Client: The target is a bacterial cytoplasmic protein, and the site is a mostly helical surface.

Target sequence: MENNQQHLLEKLANTKMPYGKYKGKYLIDLPEHYIVWYHNKGFPSGKFGEMLHLVYEIQLNGLEGLVRKLRE

Starting antibody Fv: VH: EVQLVESGGGLVQPGGSLRLSCAASGFTFSDYIMNWVRQAPGKGLEWVGQILQKNYGYTTHYAESVKGRFTISRDDSKNSLYLQMNSLKTEDTAVYYCARMDNKWGGLDYWGQGTTVTVSS VL: DIVMTQTPLSLSVTPGQPASISCKSSQSVLLSGLINMFNWVLQKPGQSPQRLIYEALNDFSGVPDRFSGSGSGTDFTLKISRVEAEDVGVYYCMQSYNGYTFGQGTKLEIK

Folding the sequences together gives this model.
């Protein structure tokens, strides 16, 4: 279970935006205003939406460095 | 180097008001969530509240003990954080610190020297 | 509010000996099952508080290698492998999961 949690955080750290204006940008590096827009509008359903929600929480708490350290 | 300098503390009667300031330097102030933390004489630390940066609409959050009485604001053009304290109680007597939220590892990475507020008849 | 409970509240240690401080939260501070919203803060005598340790990321600048943190969710421990005179002060745990709350503090003294 501990390894599964680490894999999920590592997956987030290495996931890139698959479409739109910021295609190819790491999710953790998406502009804060864009992530806030998703929060207010509603995140997409599914795993991708859950990752964007986690990015929102990480940015809100100033934890981007933790996630970037896990980038391959 | 990062510096945070609080000012505006003093003696005030219960029911009175006081405004604290925190002057920031050595970093891009507008990029950071800022916090107020207080410490009553001989007691531990108590978070007072925070104000988010412009991208989050300058949203504020407060500890329940100060909601409705305290207001946090910031002026990014002056690199300044403020705490407006109204309807003061003797329980609000404390040293008040401003503190910066780290945007890499979390937590409050830099603290000022504090300013003392005494609420007494 | 999330209540943070520290034990012990006071600790007197012979120089060179280890020290251990426990902090328990009234509810989990683990963000989305992944990130502990938890920190240790030190207030040295007559000084402002200062950040000490974030989780298992022990490469924070300015923190000696003898300090280490562990735990997850609700149970956290700060360890000092060999206490030195400069380590005296009050140690606070702090959660940032929902608002911020601090433990009561643990006063570390040299005997």
């Amino acid at each position: 279970m501990e390894n599964n949690q680490q894999h999920l955080l590592e997956k987030l750290a290495n996931t890139k935006m698959p479409y739109g204006k910021y295609k190819g940008k790491y999710l953790i590096d998406l502009p804060e205003h864009y992530i806030v827009w998703y929060h207010n509008k509603g995140f997409p359903s599914g795993k991708f939406g859950e990752m964007l929600h986690l990015v929102y929480e990480i940015q809100l708490n100033g934890l981007e460095g933790l996630v970037r350290k896990l980038r391959e | 180097e990062v510096q945070l300098v609080e000012s505006g503390g003093g003696l005030v009667q219960p029911g009175g008001s006081l405004r604290l300031s925190c002057a920031a330097s050595g970093f891009t102030f507008s990029d950071y969530i800022m916090n107020w933390v207080r410490q009553a004489p001989g007691k531990g630390l108590e978070w007072v509240g925070q104000i988010l940066q412009k991208n989050y609409g300058y949203t504020t959050h407060y500890a329940e003990s100060v909601k409705g009485r305290f207001t946090i604001s910031r002026d990014d053009s002056k690199n300044s954080l403020y705490l407006q304290m109204n309807s003061l109680k003797t329980e609000d007597t404390a040293v008040y610190y401003c503190a910066r939220m780290d945007n890499k590892w979390g937590g409050l990475d830099y603290w000022g020297q504090g300013t003392t507020v005494t609420v007494s008849s | 509010d999330i209540v943070m409970t520290q034990t012990p509240l006071s600790l007197s240690v012979t120089p060179g000996q280890p020290a251990s401080i426990s902090c328990k939260s009234s509810q989990s501070v683990l963000l989305s099952g992944l990130i502990n919203m938890f920190n240790w803060v030190l207030q040295k005598p007559g000084q402002s508080p200062q950040r000490l340790i974030y989780e298992a990321l022990n490469d924070f600048s300015g923190v000696p290698d003898r300090f280490s943190g562990s735990g997850s969710g609700t149970d956290f421990t700060l360890k000092i492998s060999r206490v030195e005179a400069e380590d005296v002060g009050v140690y606070y745990c702090m959660q940032s999961y929902n608002g911020y709350t601090f433990g009561q503090g643990t006063k570390l003294e040299i005997k």

Consultant: The structures are computer models, and every effect on binding is predicted from them rather than measured. HC and LC mark the antibody's heavy and light chains, each numbered sequentially.

Client: The first round makes HC W105Y, LC G33R and LC D59S. The tryptophan lies against target G65, L66 and K69, the glycine grazes Q5, and the aspartate salt-bridges K69. Which way does binding move?

Consultant: Downward, by prediction, so the start remains the working design. No reliable pose emerges, though losing the salt bridge may contribute.

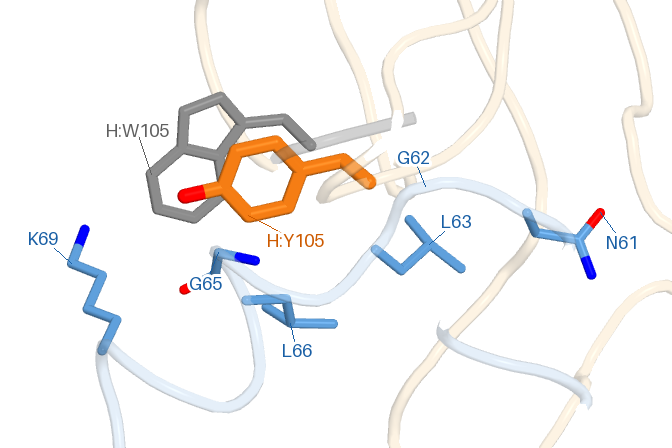
HC W105Y overlaid on the earlier pose, with the old side chain gray, the new one orange and target residues, including G65, L66 and K69, blue. Only one of the repeated predictions is pictured each time, with dashes for its possible hydrogen bonds; some don't hold up in repeat predictions, and the text doesn't count them.

Client: HC L52 and HC Y56 both touch target L60, and the tyrosine also meets E32 and V36. With HC L52D and HC Y56I, is the complex more or less stable?

Consultant: Less stable, the predictions say. The pose is uncertain, but a carboxylate and a smaller side chain probably cover nonpolar target L60 poorly.

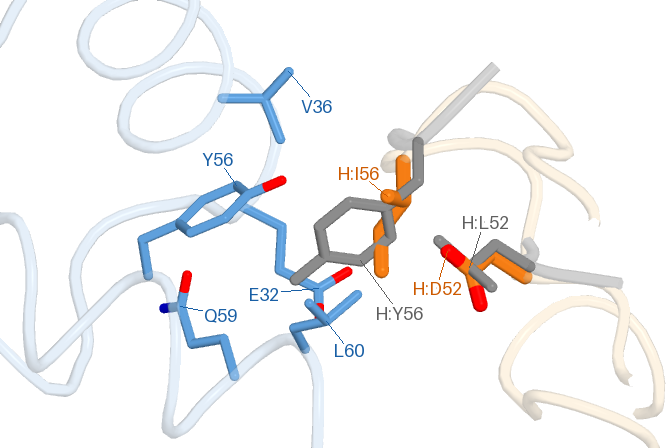
HC L52D and HC Y56I overlaid on the earlier pose, near target E32, V36 and L60.

Client: Are HC I33V, HC Y56R and LC L30D favourable? They replace that same tyrosine, an isoleucine grazing target L60 and a leucine without steady contact.

Consultant: No, they are predicted to be unfavourable. Without a dependable pose, I can only suspect the lost aromatic packing.

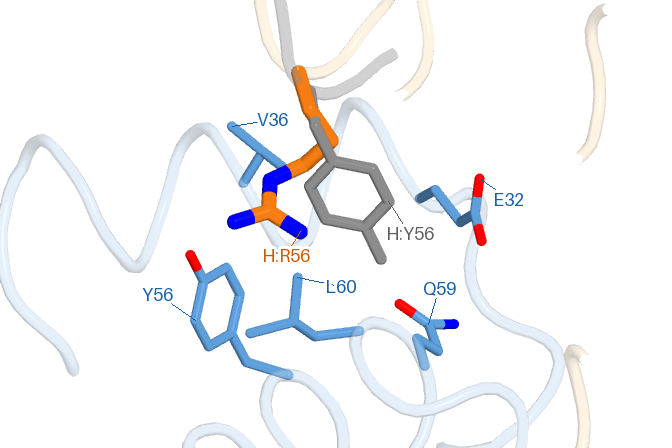
HC Y56R overlaid on the earlier pose, near target E32, V36 and L60.

Client: HC D102 skims target N61 and G62, while LC I35 rests on target L9 and I58. Are HC D102M and LC I35L worth keeping?

Consultant: No, computed binding declines. The new contacts are unresolved, leaving the cause unclear.

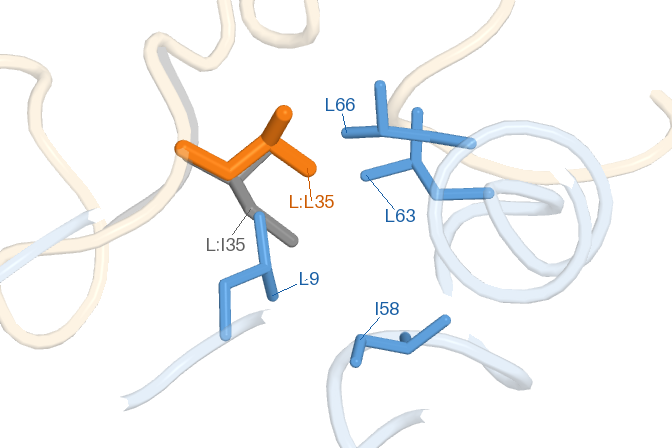
LC I35L overlaid on the earlier pose, near target L9 and I58.

Client: So if I introduce LC S32R and LC I35F, does binding go down? The serine only brushes target L54, and the isoleucine meets L9 and I58.

Consultant: No, predicted binding rises sharply, and this becomes the working design. LC R32 salt-bridges target E57, hydrogen-bonds to Q5 and lies against L54. LC F35 reaches target L63 and L66 as well as L9 and I58. Charge pairing and fuller hydrophobic coverage may both help.

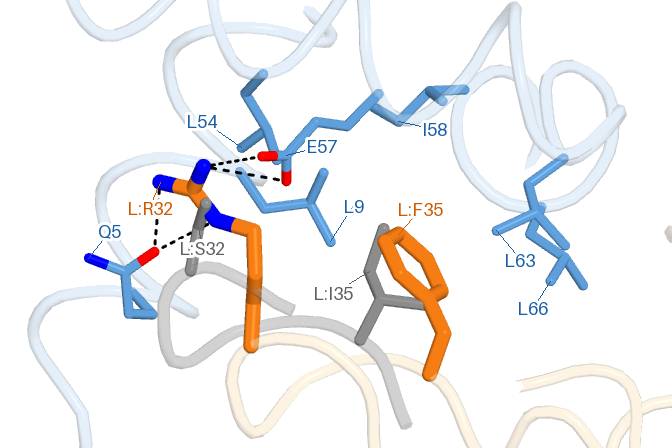
LC S32R and LC I35F with target Q5, L9, E57, I58, L63 and L66.

Client: Suppose the working design acquires HC N55K and HC Y56M. Both old residues hydrogen-bond to target E32, and the tyrosine also covers target V36, Y56 and L60. Where does binding go?

Consultant: Far downward, by prediction. The replacements keep some packing but neither hydrogen bond, suggesting that a nearby positive charge is no substitute for well-placed donors.

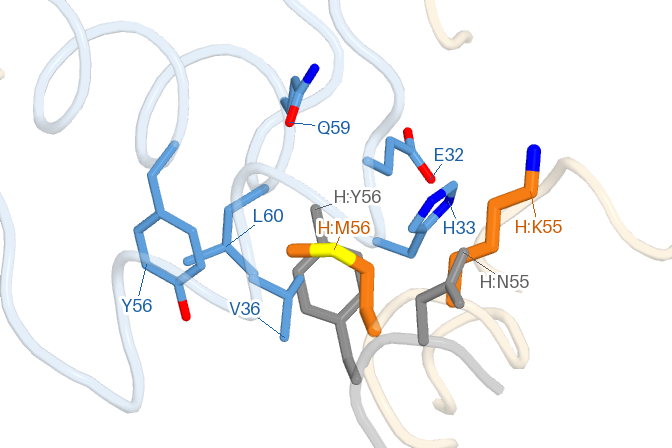
HC N55K and HC Y56M with target E32, V36 and L60.

Client: Which way do HC W105E, LC L34Y and LC M37Y push binding? The tryptophan covers target G65, L66 and K69; the leucine Q5, Q6, L9 and L54; the methionine N61 and L63.

Consultant: Steeply downward in the model, with no trustworthy pose. Three packing positions change together, so none can take the blame alone.

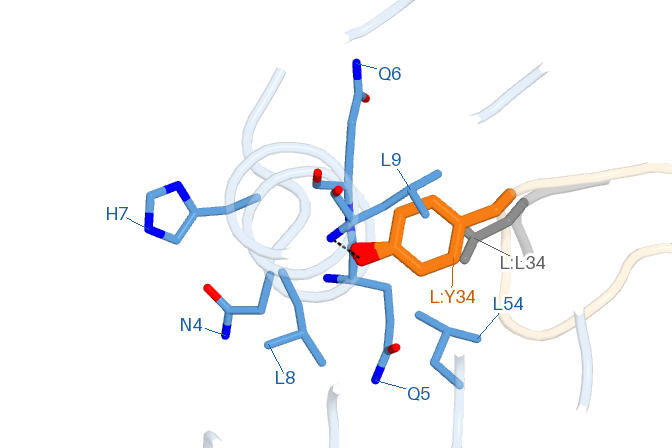
LC L34Y with target Q5, Q6, L9 and L54.

Client: With HC Q53N and LC L34H, is the complex more or less stable? The glutamine hydrogen-bonds to target E32, and the leucine sits as before.

Consultant: Less stable, as modelled. HC N53 keeps the bond, but LC H34 trades target Q5 and L54 for L70, and LC R32 loses its packing against target E57. A polar ring may fit this spot less well.

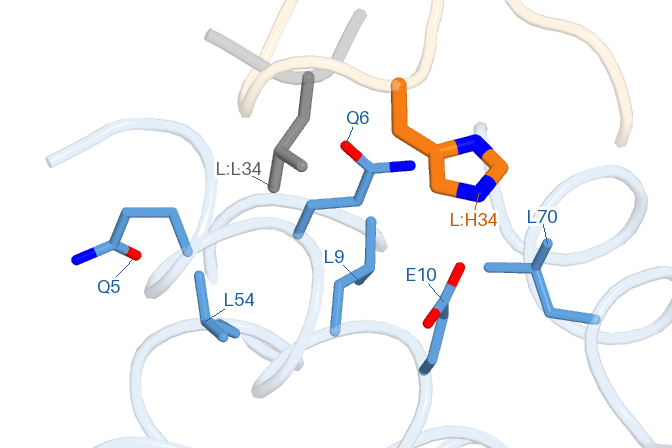
LC L34H with target Q5, L9, L54 and L70.

Client: Are HC L52Y, HC W105S and LC L31F favourable? The leucines now only graze target L60 and N61 respectively, while the tryptophan spans G65, L66 and K69.

Consultant: No, the prediction is strongly unfavourable. HC Y52 bonds to target L60's backbone and LC F31 meets target I58 and L63, but HC S105 gives up target G65 and K69. That loss, with others elsewhere, may outweigh the gains.

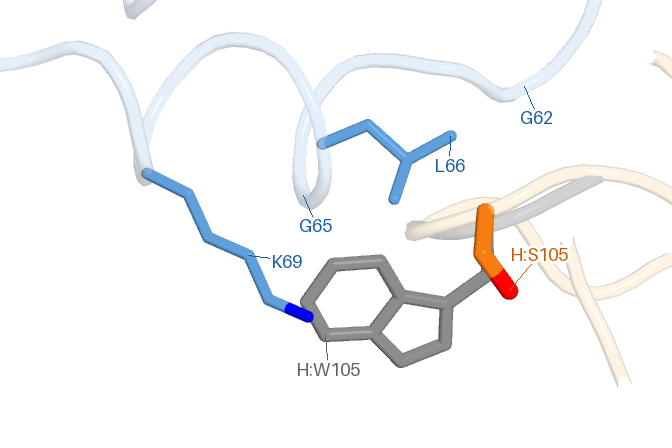
HC W105S with target G62, G65, L66 and K69.

Client: HC G106 makes a backbone hydrogen bond with target G62, and LC F35 covers the hydrophobic patch around target I58. Are HC G106L and LC F35R worth adopting?

Consultant: No, expected binding falls greatly, and no clear pose forms. Arginine would plausibly bury a charge, while leucine could crowd the backbone contact.

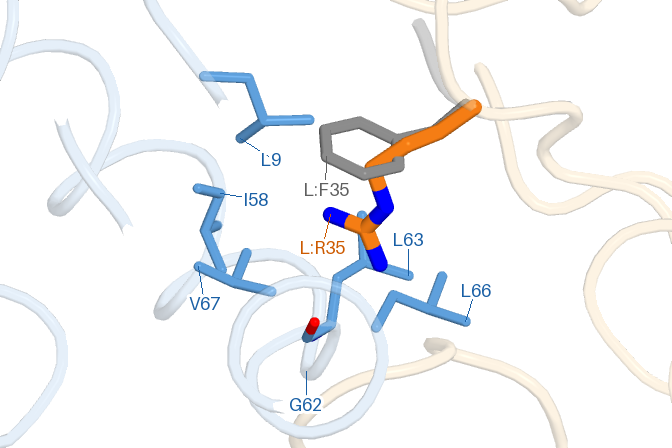
LC F35R overlaid on the earlier pose, near target L9, I58, L63 and L66.

Client: Does binding drop with HC I33N, HC K104W and HC G106L? The isoleucine skims target L60, the lysine's backbone bonds to G62, E64, G65 and L66, and the glycine's to G62.

Consultant: Yes, predicted binding drops heavily. The pose is uncertain, but added bulk may distort the loop's backbone pairing.

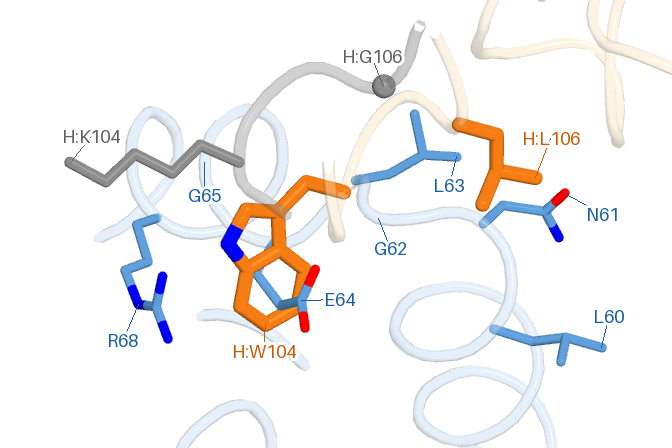
HC K104W and HC G106L overlaid on the earlier pose, near target G62, E64 and G65.

Client: Imagine HC N55H, HC N103E and HC W105E. The first asparagine contacts target E32 and H33, the second brushes G62 and E64, and the tryptophan sits as before. Where does binding move?

Consultant: Downward, the model suggests. HC H55 keeps its contacts and HC E105 salt-bridges target K69, but HC E103 sits near acidic target E32 and E64. Repulsion and reduced packing probably outweigh the bridge.

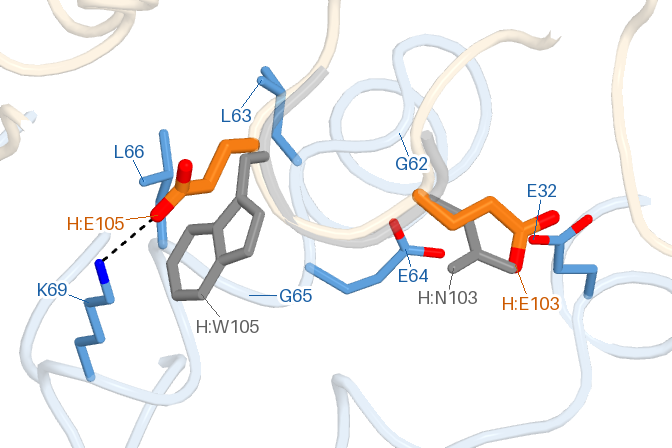
HC N103E and HC W105E with target E32, E64 and K69.

Client: Which way do HC N55G and LC F35I push binding? The asparagine bonds to target E32, and the phenylalanine covers L9, I58, L63 and L66.

Consultant: Far downward, as computed. HC G55 loses the hydrogen bond, and LC I35 holds only target L63 and L66. Either loss could matter.

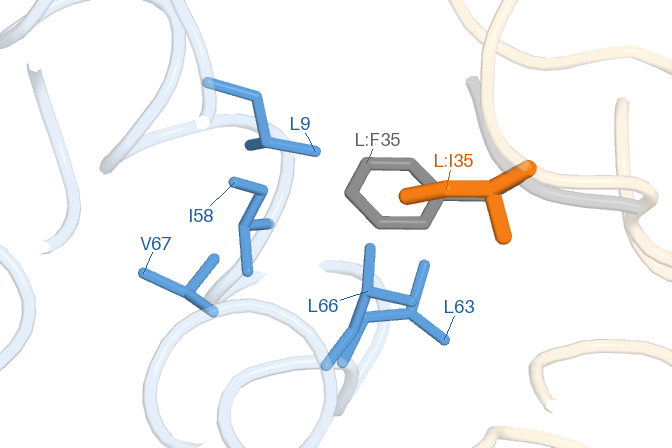
LC F35I with target L9, I58, L63 and L66.

Client: HC Q53S and HC W105Y replace the glutamine bonded to target E32 and the tryptophan on G65, L66 and K69. Is the complex more or less stable?

Consultant: More stable, by prediction, so both join the working design. HC Y105 keeps the tryptophan's contacts, HC S53 hardly reaches target E32, and HC Y56 gains a bond to target L60's backbone, which may help. HC W105Y also appears in the losing first round, so the accompanying mutations seem to matter.

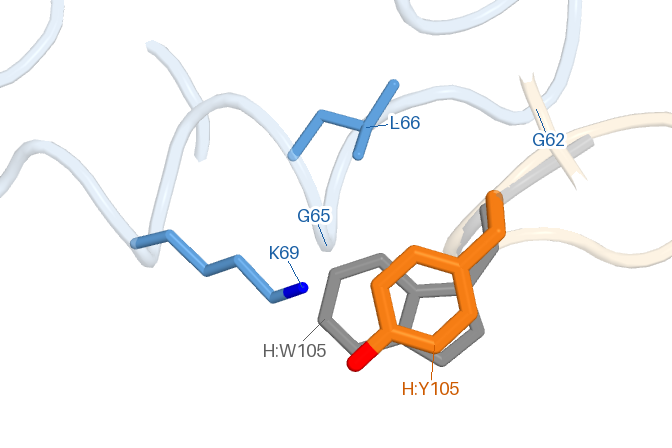
HC W105Y with target G62, G65, L66 and K69.

Client: Are HC I33H, HC M101R and LC S96N favourable? The isoleucine grazes target L60, the methionine rests on N61, and the serine just brushes N61.

Consultant: Yes, they are predicted to be favourable, and all carry forward. HC H33 and HC R101 both hydrogen-bond to target L60's backbone, and HC N103 gains a backbone bond with target E64. These bonds likely explain the gain, since LC N96 makes no lasting contact.

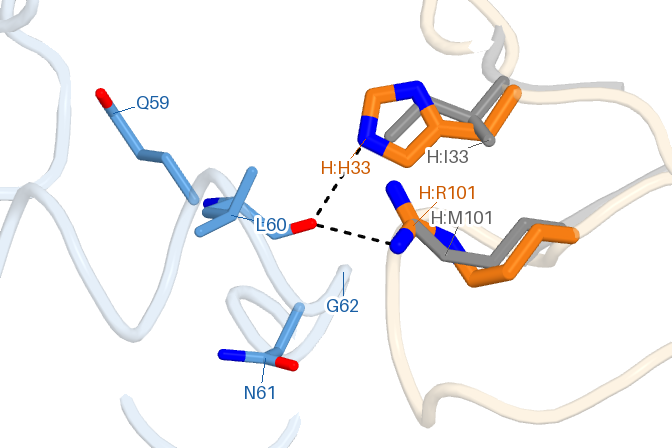
HC I33H and HC M101R with target L60 and N61.

Client: HC Y105 now lies on target G65 and L66, and LC L34 on target Q5, Q6, L9 and L54. Are HC Y105A and LC L34F worth keeping?

Consultant: No, modelled binding declines. Alanine loses target G65, phenylalanine loses Q5 and L54, and the backbone bonds to E64 disappear. One side chain may be too small and the other too bulky.

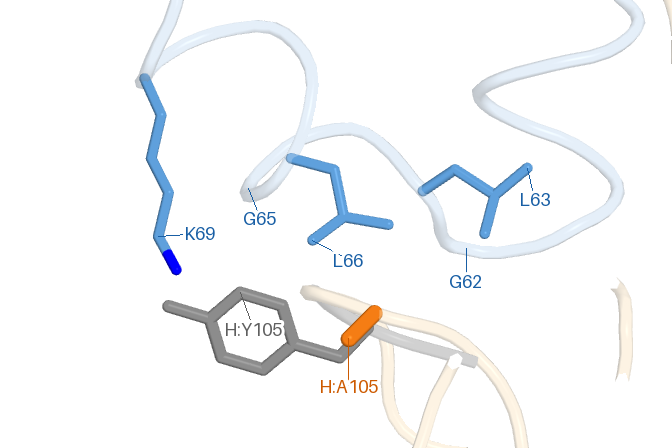
HC Y105A with target G62, G65 and L66.

Client: Which design ranks highest overall?

Consultant: The one carrying HC I33H, Q53S, M101R and W105Y with LC S32R, I35F and S96N. It is predicted to bind far better than the start, with a confidently modelled interface.

Its sequence: VH: EVQLVESGGGLVQPGGSLRLSCAASGFTFSDYHMNWVRQAPGKGLEWVGQILSKNYGYTTHYAESVKGRFTISRDDSKNSLYLQMNSLKTEDTAVYYCARRDNKYGGLDYWGQGTTVTVSS VL: DIVMTQTPLSLSVTPGQPASISCKSSQSVLLRGLFNMFNWVLQKPGQSPQRLIYEALNDFSGVPDRFSGSGSGTDFTLKISRVEAEDVGVYYCMQNYNGYTFGQGTKLEIK

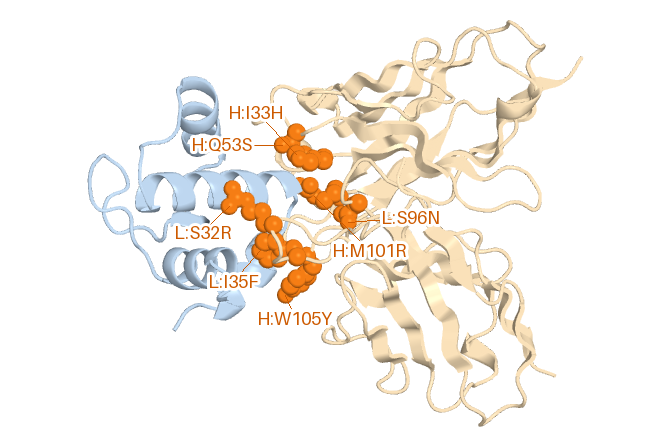
The final complex, with the target pale blue, the binder pale orange and side chains that differ from the start as orange spheres.

Client: What does this target want from a binder?

Consultant: The predictions favour an aromatic ring at LC 35 over target L9, I58, L63 and L66, leucine at LC 34, and arginine at LC 32 against target E57. HC 103 to 106 should pair backbone to backbone with the stretch from target G62 to L66, keeping an aromatic at HC 105 and glycine at HC 106. Hydrogen-bond donors at HC 33 and HC 101 suit target L60's backbone, while HC N55 and HC Y56 hold the area around target E32 and V36.

They disfavour charge in the hydrophobic patch, an acid near target E32 and E64, rings at LC 34, added bulk at HC 104 and HC 106, and losing the ring at HC 56 or HC 105. Every round combines mutations, so each single-position preference remains an inference.